# An antibody Fv against a DUF4286 family protein

The target was a DUF4286 family protein with this sequence: MAEYKLLVLSNPVDGQDEEFNHWYDTVHLPDVLAVDGVVGAERFRLLSGDRWRYLAIYSLECDDPASVEAELMARAGTERMQMSAAFNLSDFFMGSAQSLAPYRPA

Starting heavy and light variable domains: VH: EVKLVESGGGLVQPGGSLSLSCAASGFDFSKYIMTWVRQPPGKALEWLALILQYKGYVTTEYSASVKGRFTISRDNSQSILYLQMNALRAEDSATYYCTRGEPGLRPLDYWGQGTTLTVSS VL: DIQMTQSPASLSVSVGETVTITCRATKNVRRAVAWYQQKQGRSPQLLVYAASTLADGVPSRFSGSGSGTQFSLRINSLQSEDFGNYYCQHYSEKQSTFGGGTKLEIK

The two are predicted to dock like this:
């Protein structure tokens, strides 16, 4: 088992931020955390840049983060991971990352 | 323009085998769930199998009626979906449709014209 | 496997009438239900997904409703081009099933 981060950058459908955030916080985060290997989540609103409005960072504990991503893709749209019409499915990025090392002042 | 074109249907004896293919164009094939659905003459649609490939991981699912006899596969580099059908029976006679679904949505939003399989002695 | 029981099996109605087709799932599928139209000799076409969302290009006279185990497709002010077969489908699991279909005949 190793530790990874899964990053999802996304945009709501124009004008649907309220529905997007409500669904994300009340439906989507619980469904993502139900996937084996997902152990934590935090969401962010981007304050700069103009490509993406929202970021979700998931903490993963797994052997291969691609297997977690594949399970998310296999569940999306089913009852186990109900999607919102406010999530712009044509306009998101999902990718995993490995820490190179935490860095902080001594 | 999205296009799905099935081929490979024909006449086969019971116990025989046949492979269907579906050529896809007009969309990023590798991102989509691909599905086979059949329809016996004058009867309802029957969902058969799906395949999703993501970063080297393949997810397949089959209906109970064909599991163990049919194999769904895909070649993302050529944008072709396949259905290998073995141990064919008279009740497998149908028009076979290739169709696609977006992972986040799932509904089958584009369908091919179908290819017809007849299983008879 | 989740089964979809669709009714009625057939209807004979006049242009301008309102039609309702129903579908019952054997297990809670939440809102993971789609409806398809298949005209004579043609491939099915998606009408509704997520129980109530119209697919692009579908006339507003079509509407879907329901959640859980009971679902309906309603066609208001039926047009002559609406005849054919209608199917519901659940997609709440990796496996999926269709309803038995409803044949809509125009008088």
């Amino acid at each position: 088992m190793a530790e990874y981060k899964l990053l999802v950058l996304s945009n709501p459908v124009d004008g649907q931020d309220e529905e997007f955030n409500h669904w994300y916080d009340t439906v989507h985060l619980p469904d993502v955390l139900a996937v084996d290997g997902v152990v934590g989540a935090e969401r962010f609103r981007l304050l700069s840049g103009d490509r993406w409005r929202y970021l979700a960072i998931y903490s993963l504990e797994c052997d291969d983060p691609a297997s977690v991503e594949a399970e998310l893709m296999a569940r999306a749209g089913t009852e186990r991971m109900q999607m919102s019409a406010a999530f712009n499915l044509s306009d998101f990025f999902m990718g995993s990352a490995q820490s190179l090392a935490p860095y902080r002042p001594a | 323009e999205v296009k799905l074109v099935e081929s490979g249907g024909g006449l086969v004896q019971p116990g025989g085998s046949l492979s269907l293919s579906c050529a896809a164009s007009g969309f990023d094939f590798s991102k989509y769930i691909m599905t086979w659905v059949r329809q016996p003459p004058g009867k309802a649609l029957e969902w058969l199998a799906l395949i999703l490939q993501y970063k080297g991981y393949v997810t397949t699912e089959y209906s109970a009626s064909v599991k163990g006899r049919f194999t769904i596969s895909r070649d993302n580099s050529q944008s072709i979906l396949y259905l290998q059908m073995n141990a064919l029976r008279a009740e497998d006679s149908a028009t076979y449709y290739c169709t696609r679904g977006e992972p986040g949505l799932r509904p089958l939003d584009y369908w091919g014209q179908g290819t017809t399989l007849t299983v008879s002695s | 496997d989740i089964q979809m029981t669709q009714s009625p099996a057939s209807l004979s109605v006049s242009v301008g009438e309102t039609v309702t087709i129903t579908c019952r799932a054997t297990k809670n599928v939440r809102r993971a239900v789609a409806w398809y139209q298949q005209k004579q000799g043609r491939s099915p076409q998606l009408l509704v997904y997520a129980a109530s969302t119209l697919a692009d290009g579908v006339p507003s006279r079509f509407s879907g409703s329901g959640s859980g185990t009971q679902f309906s497709l309603r066609i208001n002010s039926l047009q002559s081009e609406d005849f054919g077969n209608y199917y519901c489908q659940h997609y709440s699991e990796k496996q999926s099933t269709f309803g038995g279909g409803t044949k809509l005949e125009i008088k």

All structures and binding outcomes here came from prediction, and none was measured.

## Heavy CDR3 near target Leu89

Heavy Gly104Leu (each chain is numbered sequentially) made the antibody more likely to bind, by the model. The glycine in this CDR3 position had only grazed the target. Leucine lay against target Met73, Ala76, Leu89 and Phe92, and its backbone hydrogen bonded to that of target Gly77. Heavy Pro103 lost contact with target Met73, while light Arg30 gained a salt bridge to target Asp31. Covering a hydrophobic patch that glycine could not fill was the likely benefit, and this design became the baseline.

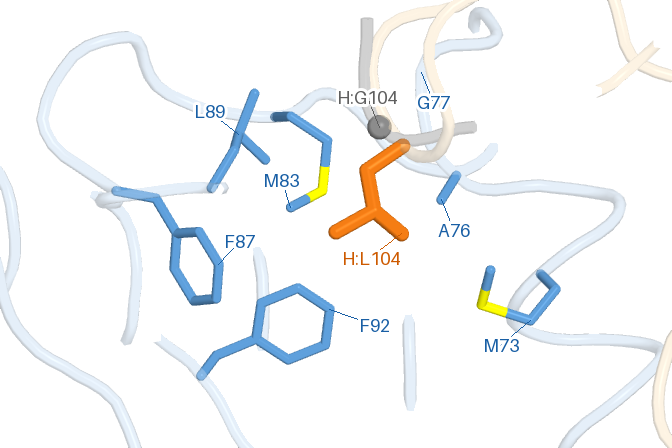
Heavy Gly104Leu, with the old residue in gray, the new one in orange and target residues including Met73, Leu89 and Phe92 in blue. Throughout, dashed lines are the polar contacts of just the one model drawn; a bond that most other predictions lack is treated as absent in the text.

Next door, heavy Leu105Gly was inferior by the score and was dropped. Leucine had rested on target Leu89, which glycine hardly reached. Heavy Leu104 picked up target Met83 and Phe87, but light Arg30 lost its links to target Asp31 and the Glu79 backbone. Less nonpolar contact and a floppier loop could both have contributed.

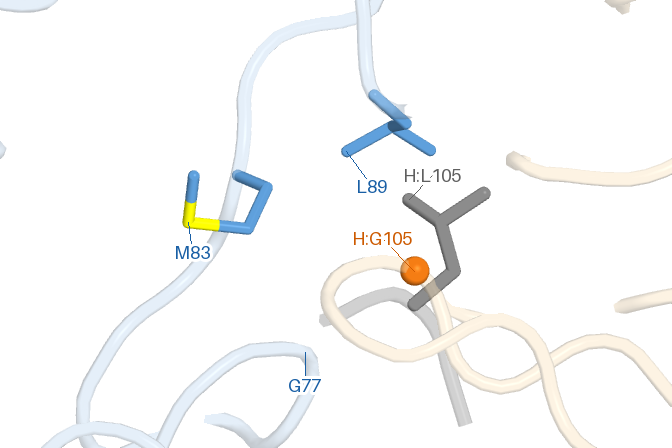
Heavy Leu105Gly beside target Gly77, Met83 and Leu89.

## Heavy CDR2 along the target helix

Heavy Tyr54Thr was expected to hurt badly, so the baseline kept its tyrosine. That residue had hydrogen bonded to target Glu69 and stretched across Glu69, Ala70 and Met73 on the helix. Threonine still met the first two, but made no such bond and fell short of Met73. The reach and broad face of the ring probably mattered here.

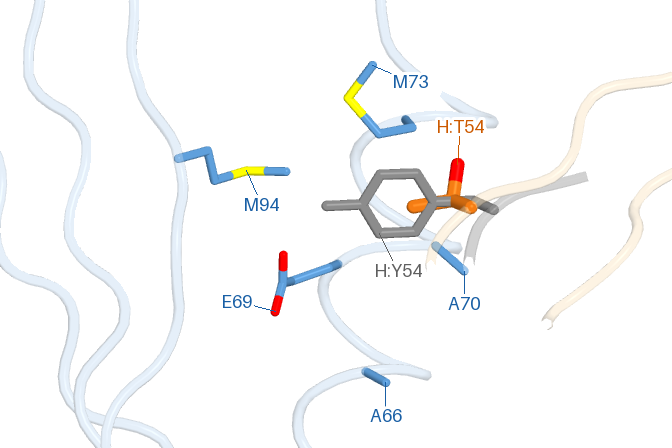
Heavy Tyr54Thr with target Glu69, Ala70, Met73 and Met94.

The heavy Tyr57Trp design came out about level with the baseline and was not adopted. Tyrosine had covered target Asp64, Ala66, Ser67 and Ala70, with a hydrogen bond to Asp64. Tryptophan gave up Asp64 but stayed on the small helix residues. This suggested that the bond was dispensable when a large ring covered that surface.

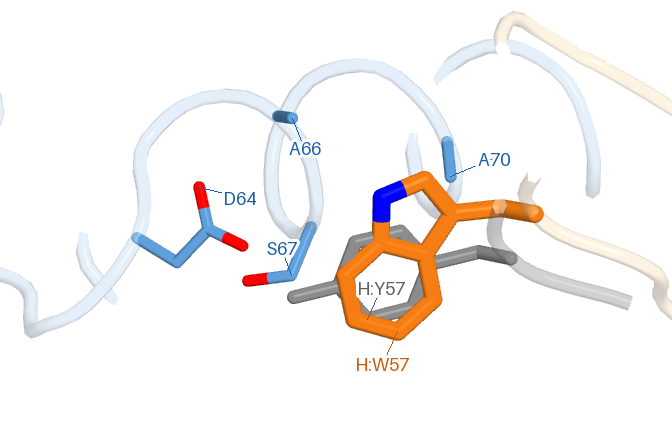
Heavy Tyr57Trp against target Asp64, Ala66, Ser67 and Ala70.

With heavy Tyr57Leu, the model judged binding less likely, and tyrosine stayed. Leucine contacted the same target residues as tryptophan had, Ala66, Ser67 and Ala70, and likewise lost Asp64. A flat aromatic face may have suited this shallow surface better than a branched chain. Light Arg31 and Ala32 also slipped off target Gln82 and Thr78, respectively.

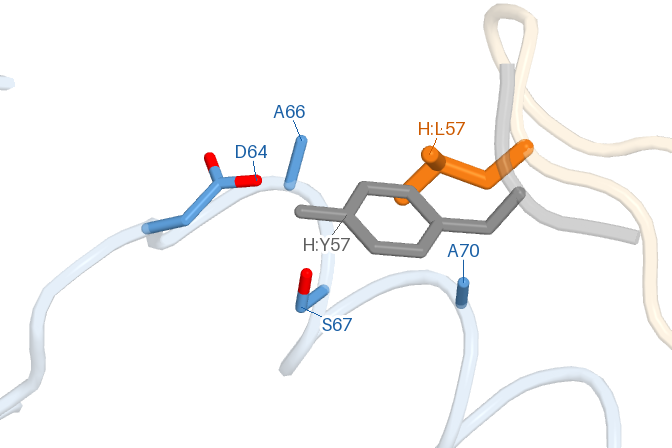
Heavy Tyr57Leu near target Asp64, Ala66, Ser67 and Ala70.

Heavy Tyr57Trp + light Arg30Asn + light Ala32Gly scored as inferior to the baseline, and none of these swaps was kept. Tryptophan touched all the target residues that tyrosine had, without the hydrogen bond. In light CDR1, Asn30 traded the arginine's salt bridge to target Asp31 and its bond to the Glu79 backbone for contact with target Gln82. Light Gly32 lost the alanine's hold on target Thr78 and Glu79. Since the heavy swap alone had been neutral, the light pair was the likelier cause, though their effects could not be separated.

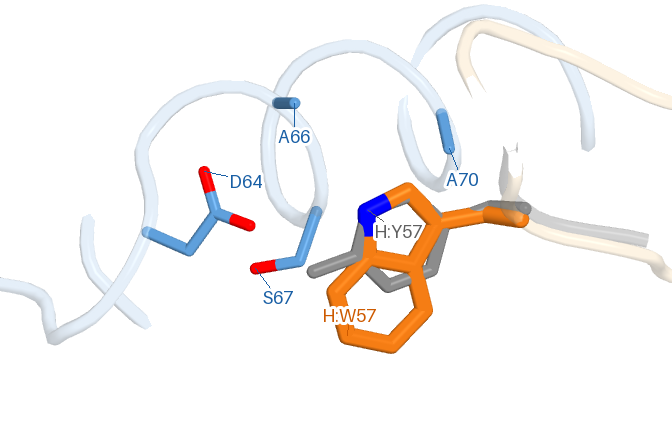
The heavy Tyr57Trp swap of the combined design, with target Asp64, Ala66, Ser67 and Ala70.

## Nonpolar and charged positions in the heavy loops

Heavy Leu105Ile was superior by the score and became the baseline. Both isomers leaned on target Leu89. Nearby, heavy Leu104 lost its contact with target Ala76 and its backbone bond to Gly77, and heavy Arg106 lost its bond to the target Ala76 backbone. The contacts therefore did not explain the gain, although isoleucine's branching close to the backbone might have steadied the loop.

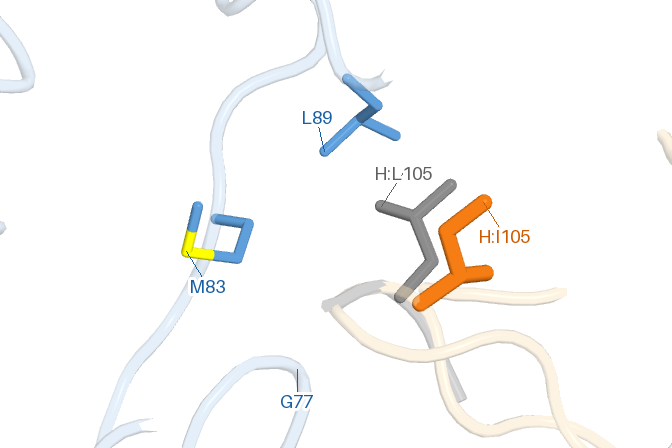
Heavy Leu105Ile alongside target Gly77, Met83 and Leu89.

By the model, heavy Arg106Gly left the antibody far less likely to bind, and it was discarded. This CDR3 arginine had hydrogen bonded to the backbone of target Ala74 and run along Gly77 and Thr78. Glycine merely brushed target Leu89. The antibody shifted on the target, and light Arg30 lost its bonds to target Asp31 and Glu79. The arginine seemed to fix the binding orientation by gripping the end of the helix, where backbone carbonyls typically welcome a positive donor.

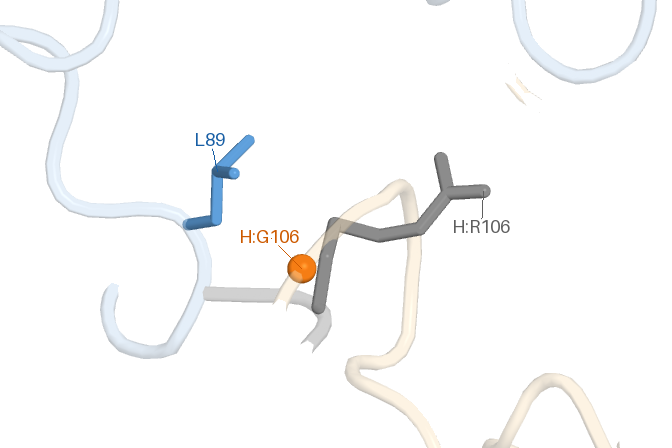
Heavy Arg106Gly near target Leu89, with the old antibody laid onto the new pose.

In CDR2, heavy Lys55Leu was expected neither to help nor to hurt, and lysine was retained. Its salt bridge to target Glu69 gave way to leucine contacts with target Ala66 and Glu69, and heavy Tyr54 also lost its hydrogen bond to Glu69. Either the new packing compensated, or these polar links were worth little.

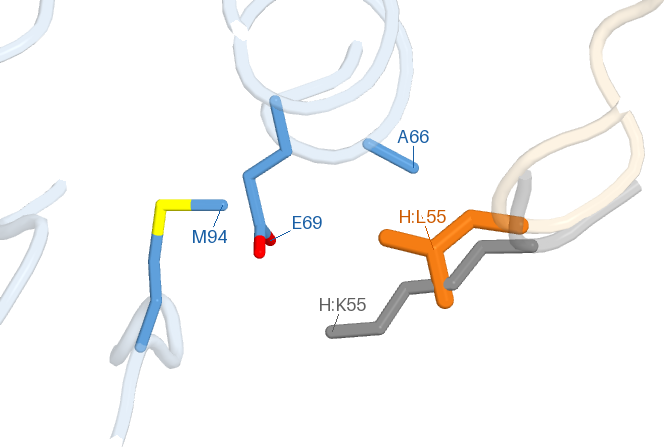
Heavy Lys55Leu with target Ala66, Glu69 and Met94.

## The light loops and heavy CDR2

Light Val29Pro, in CDR1, gave an inferior design by the score and was set aside. Valine had only skimmed target Glu79, and proline made no lasting contact. The larger changes were in its light neighbors: Arg30, Arg31 and Ala32 let go of target Asp31, Gln82 and Thr78, respectively. Proline's constrained backbone plausibly reshaped the loop that presented them.

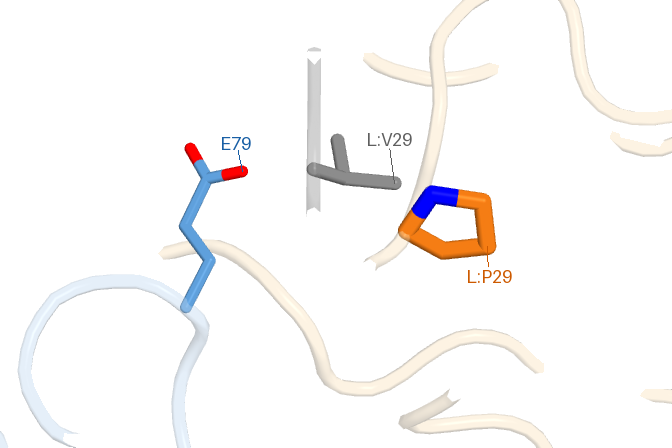
Light Val29Pro and target Glu79.

Light Ala32Asp was expected to hurt, so alanine remained. Its methyl group had fitted against target Thr78 and Glu79, whereas aspartate made only glancing contact with Gly77. Light Arg30 again lost its bonds to target Asp31 and Glu79. A larger, negative side chain was probably a poor match for a snug site beside a glutamate.

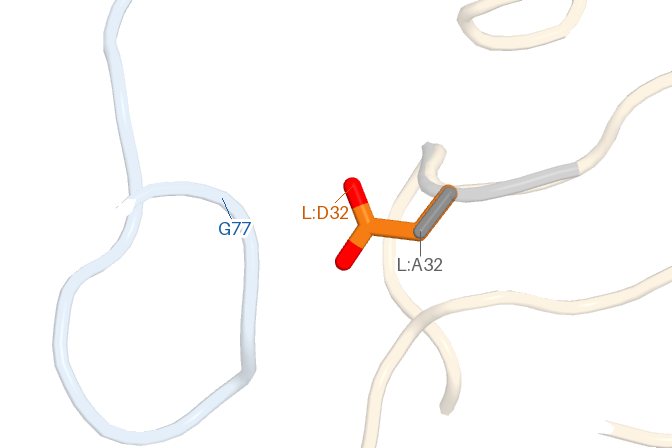
Light Ala32Asp near target Gly77, with the old antibody superimposed on the new pose.

The model rated heavy Tyr57Ser less likely to bind than the baseline, which stood. Serine lost the hydrogen bond to target Asp64 and scarcely reached Ala66 and Ala70, leaving the tyrosine's footprint mostly bare. Together with the tryptophan and leucine designs, this pointed to a preference for an aromatic ring, which a small hydroxyl side chain could not replace.

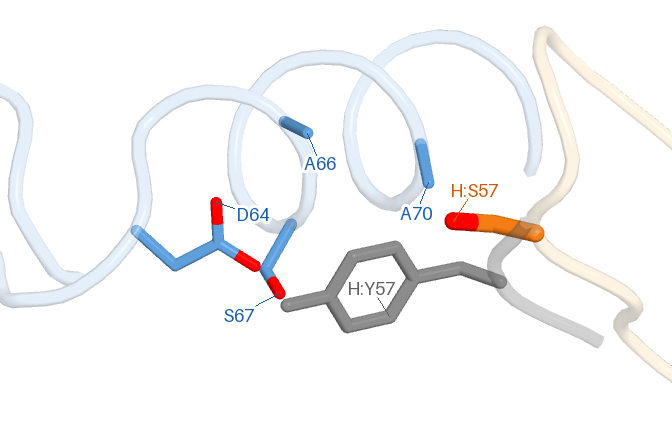
Heavy Tyr57Ser facing target Asp64, Ala66, Ser67 and Ala70.

Light Ser92Leu, in CDR3, was far inferior by the score and went no further. Serine had sat at the fringe of target Thr78 and Glu79, while leucine pressed on Glu79 and formed a backbone hydrogen bond with it. However, light Arg30 lost its bonds to target Asp31 and Glu79, and light Arg31 left target Gln82. The extra bulk may have displaced light CDR1, though similar losses elsewhere had come with smaller penalties, so the size of this one was unexplained.

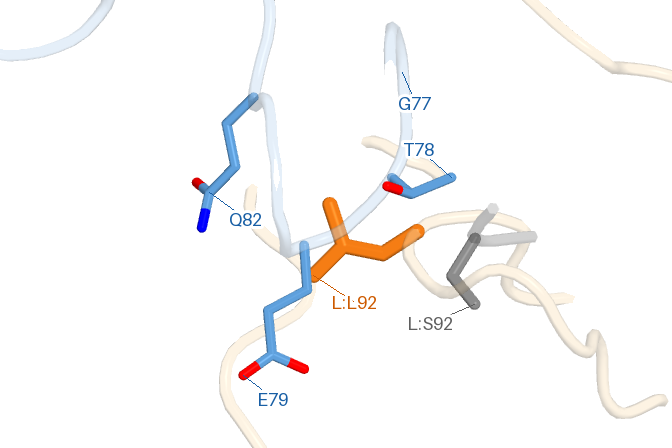
Light Ser92Leu with target Gly77, Thr78, Glu79 and Gln82, the old antibody overlaid on the new pose.

Heavy Gly56Asp + light Arg31Asn + light Glu93Asp was expected to help, and all three swaps entered the baseline. Heavy position 56 had no stable target contact before or after. Light Asn31 stayed against target Gln82 but lacked the arginine's backbone hydrogen bond to it. Light Asp93 kept the glutamate's salt bridge to target Arg80 and contact with Arg75, while lying near the like charge of target Glu71 as well as Glu79. Light Ser92 gained a hydrogen bond to target Glu79. These mixed changes offered no clear explanation, and no single swap could be credited.

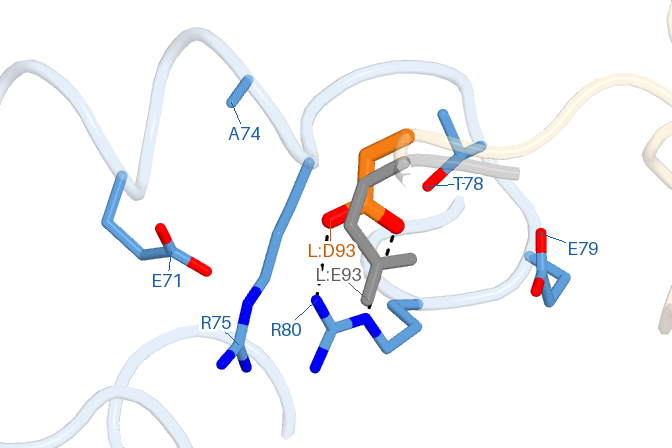
The light Glu93Asp swap of the combined design, among target Glu71, Arg75, Glu79 and Arg80.

Heavy Gln53Glu left binding about as likely as before, by the model, and was not carried forward. Neither residue at this CDR2 position made steady contact with the target, which probably explained why the added charge mattered so little.

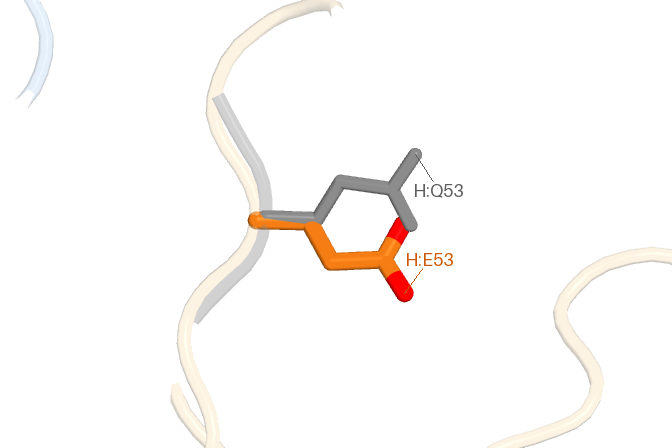
Heavy Gln53Glu, with no target residue close enough to be drawn.

## The whole interface

The best design carried heavy Gly56Asp + Gly104Leu + Leu105Ile and light Arg31Asn + Glu93Asp. It was far superior to the start by the score, and its interface was predicted with confidence.

Final sequence: VH: EVKLVESGGGLVQPGGSLSLSCAASGFDFSKYIMTWVRQPPGKALEWLALILQYKDYVTTEYSASVKGRFTISRDNSQSILYLQMNALRAEDSATYYCTRGEPLIRPLDYWGQGTTLTVSS VL: DIQMTQSPASLSVSVGETVTITCRATKNVRNAVAWYQQKQGRSPQLLVYAASTLADGVPSRFSGSGSGTQFSLRINSLQSEDFGNYYCQHYSDKQSTFGGGTKLEIK

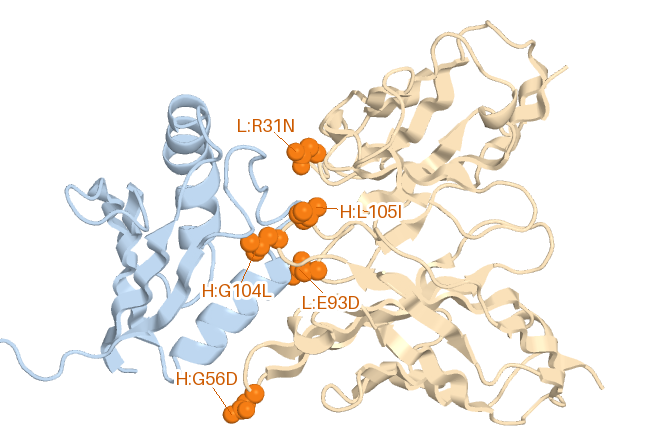
The final complex, with the target in pale blue, the antibody in pale orange and side chains that differ from the start as orange spheres.

In heavy CDR3, the predictions favored nonpolar side chains at 104 and 105: leucine over target Met73, Leu89 and Phe92, and isoleucine on Leu89. They strongly favored keeping heavy Arg106 at the target Ala74 backbone. Along the target helix they preferred aromatic rings, with tyrosine at heavy 54 and tyrosine or tryptophan at heavy 57. Heavy 53 and 55 each tolerated the one swap tried.

Around target Thr78 and Glu79, the predictions favored small residues, alanine at light 32 and serine at light 92. The best design also kept light Arg30 paired with target Asp31, and an acidic residue at light 93 paired with target Arg80, though neither was tested alone. The choices to avoid, by the model, were glycine at heavy 104 to 106, smaller nonaromatic residues at heavy 54 and 57, proline at light 29, aspartate at light 32 and a bulky leucine at light 92.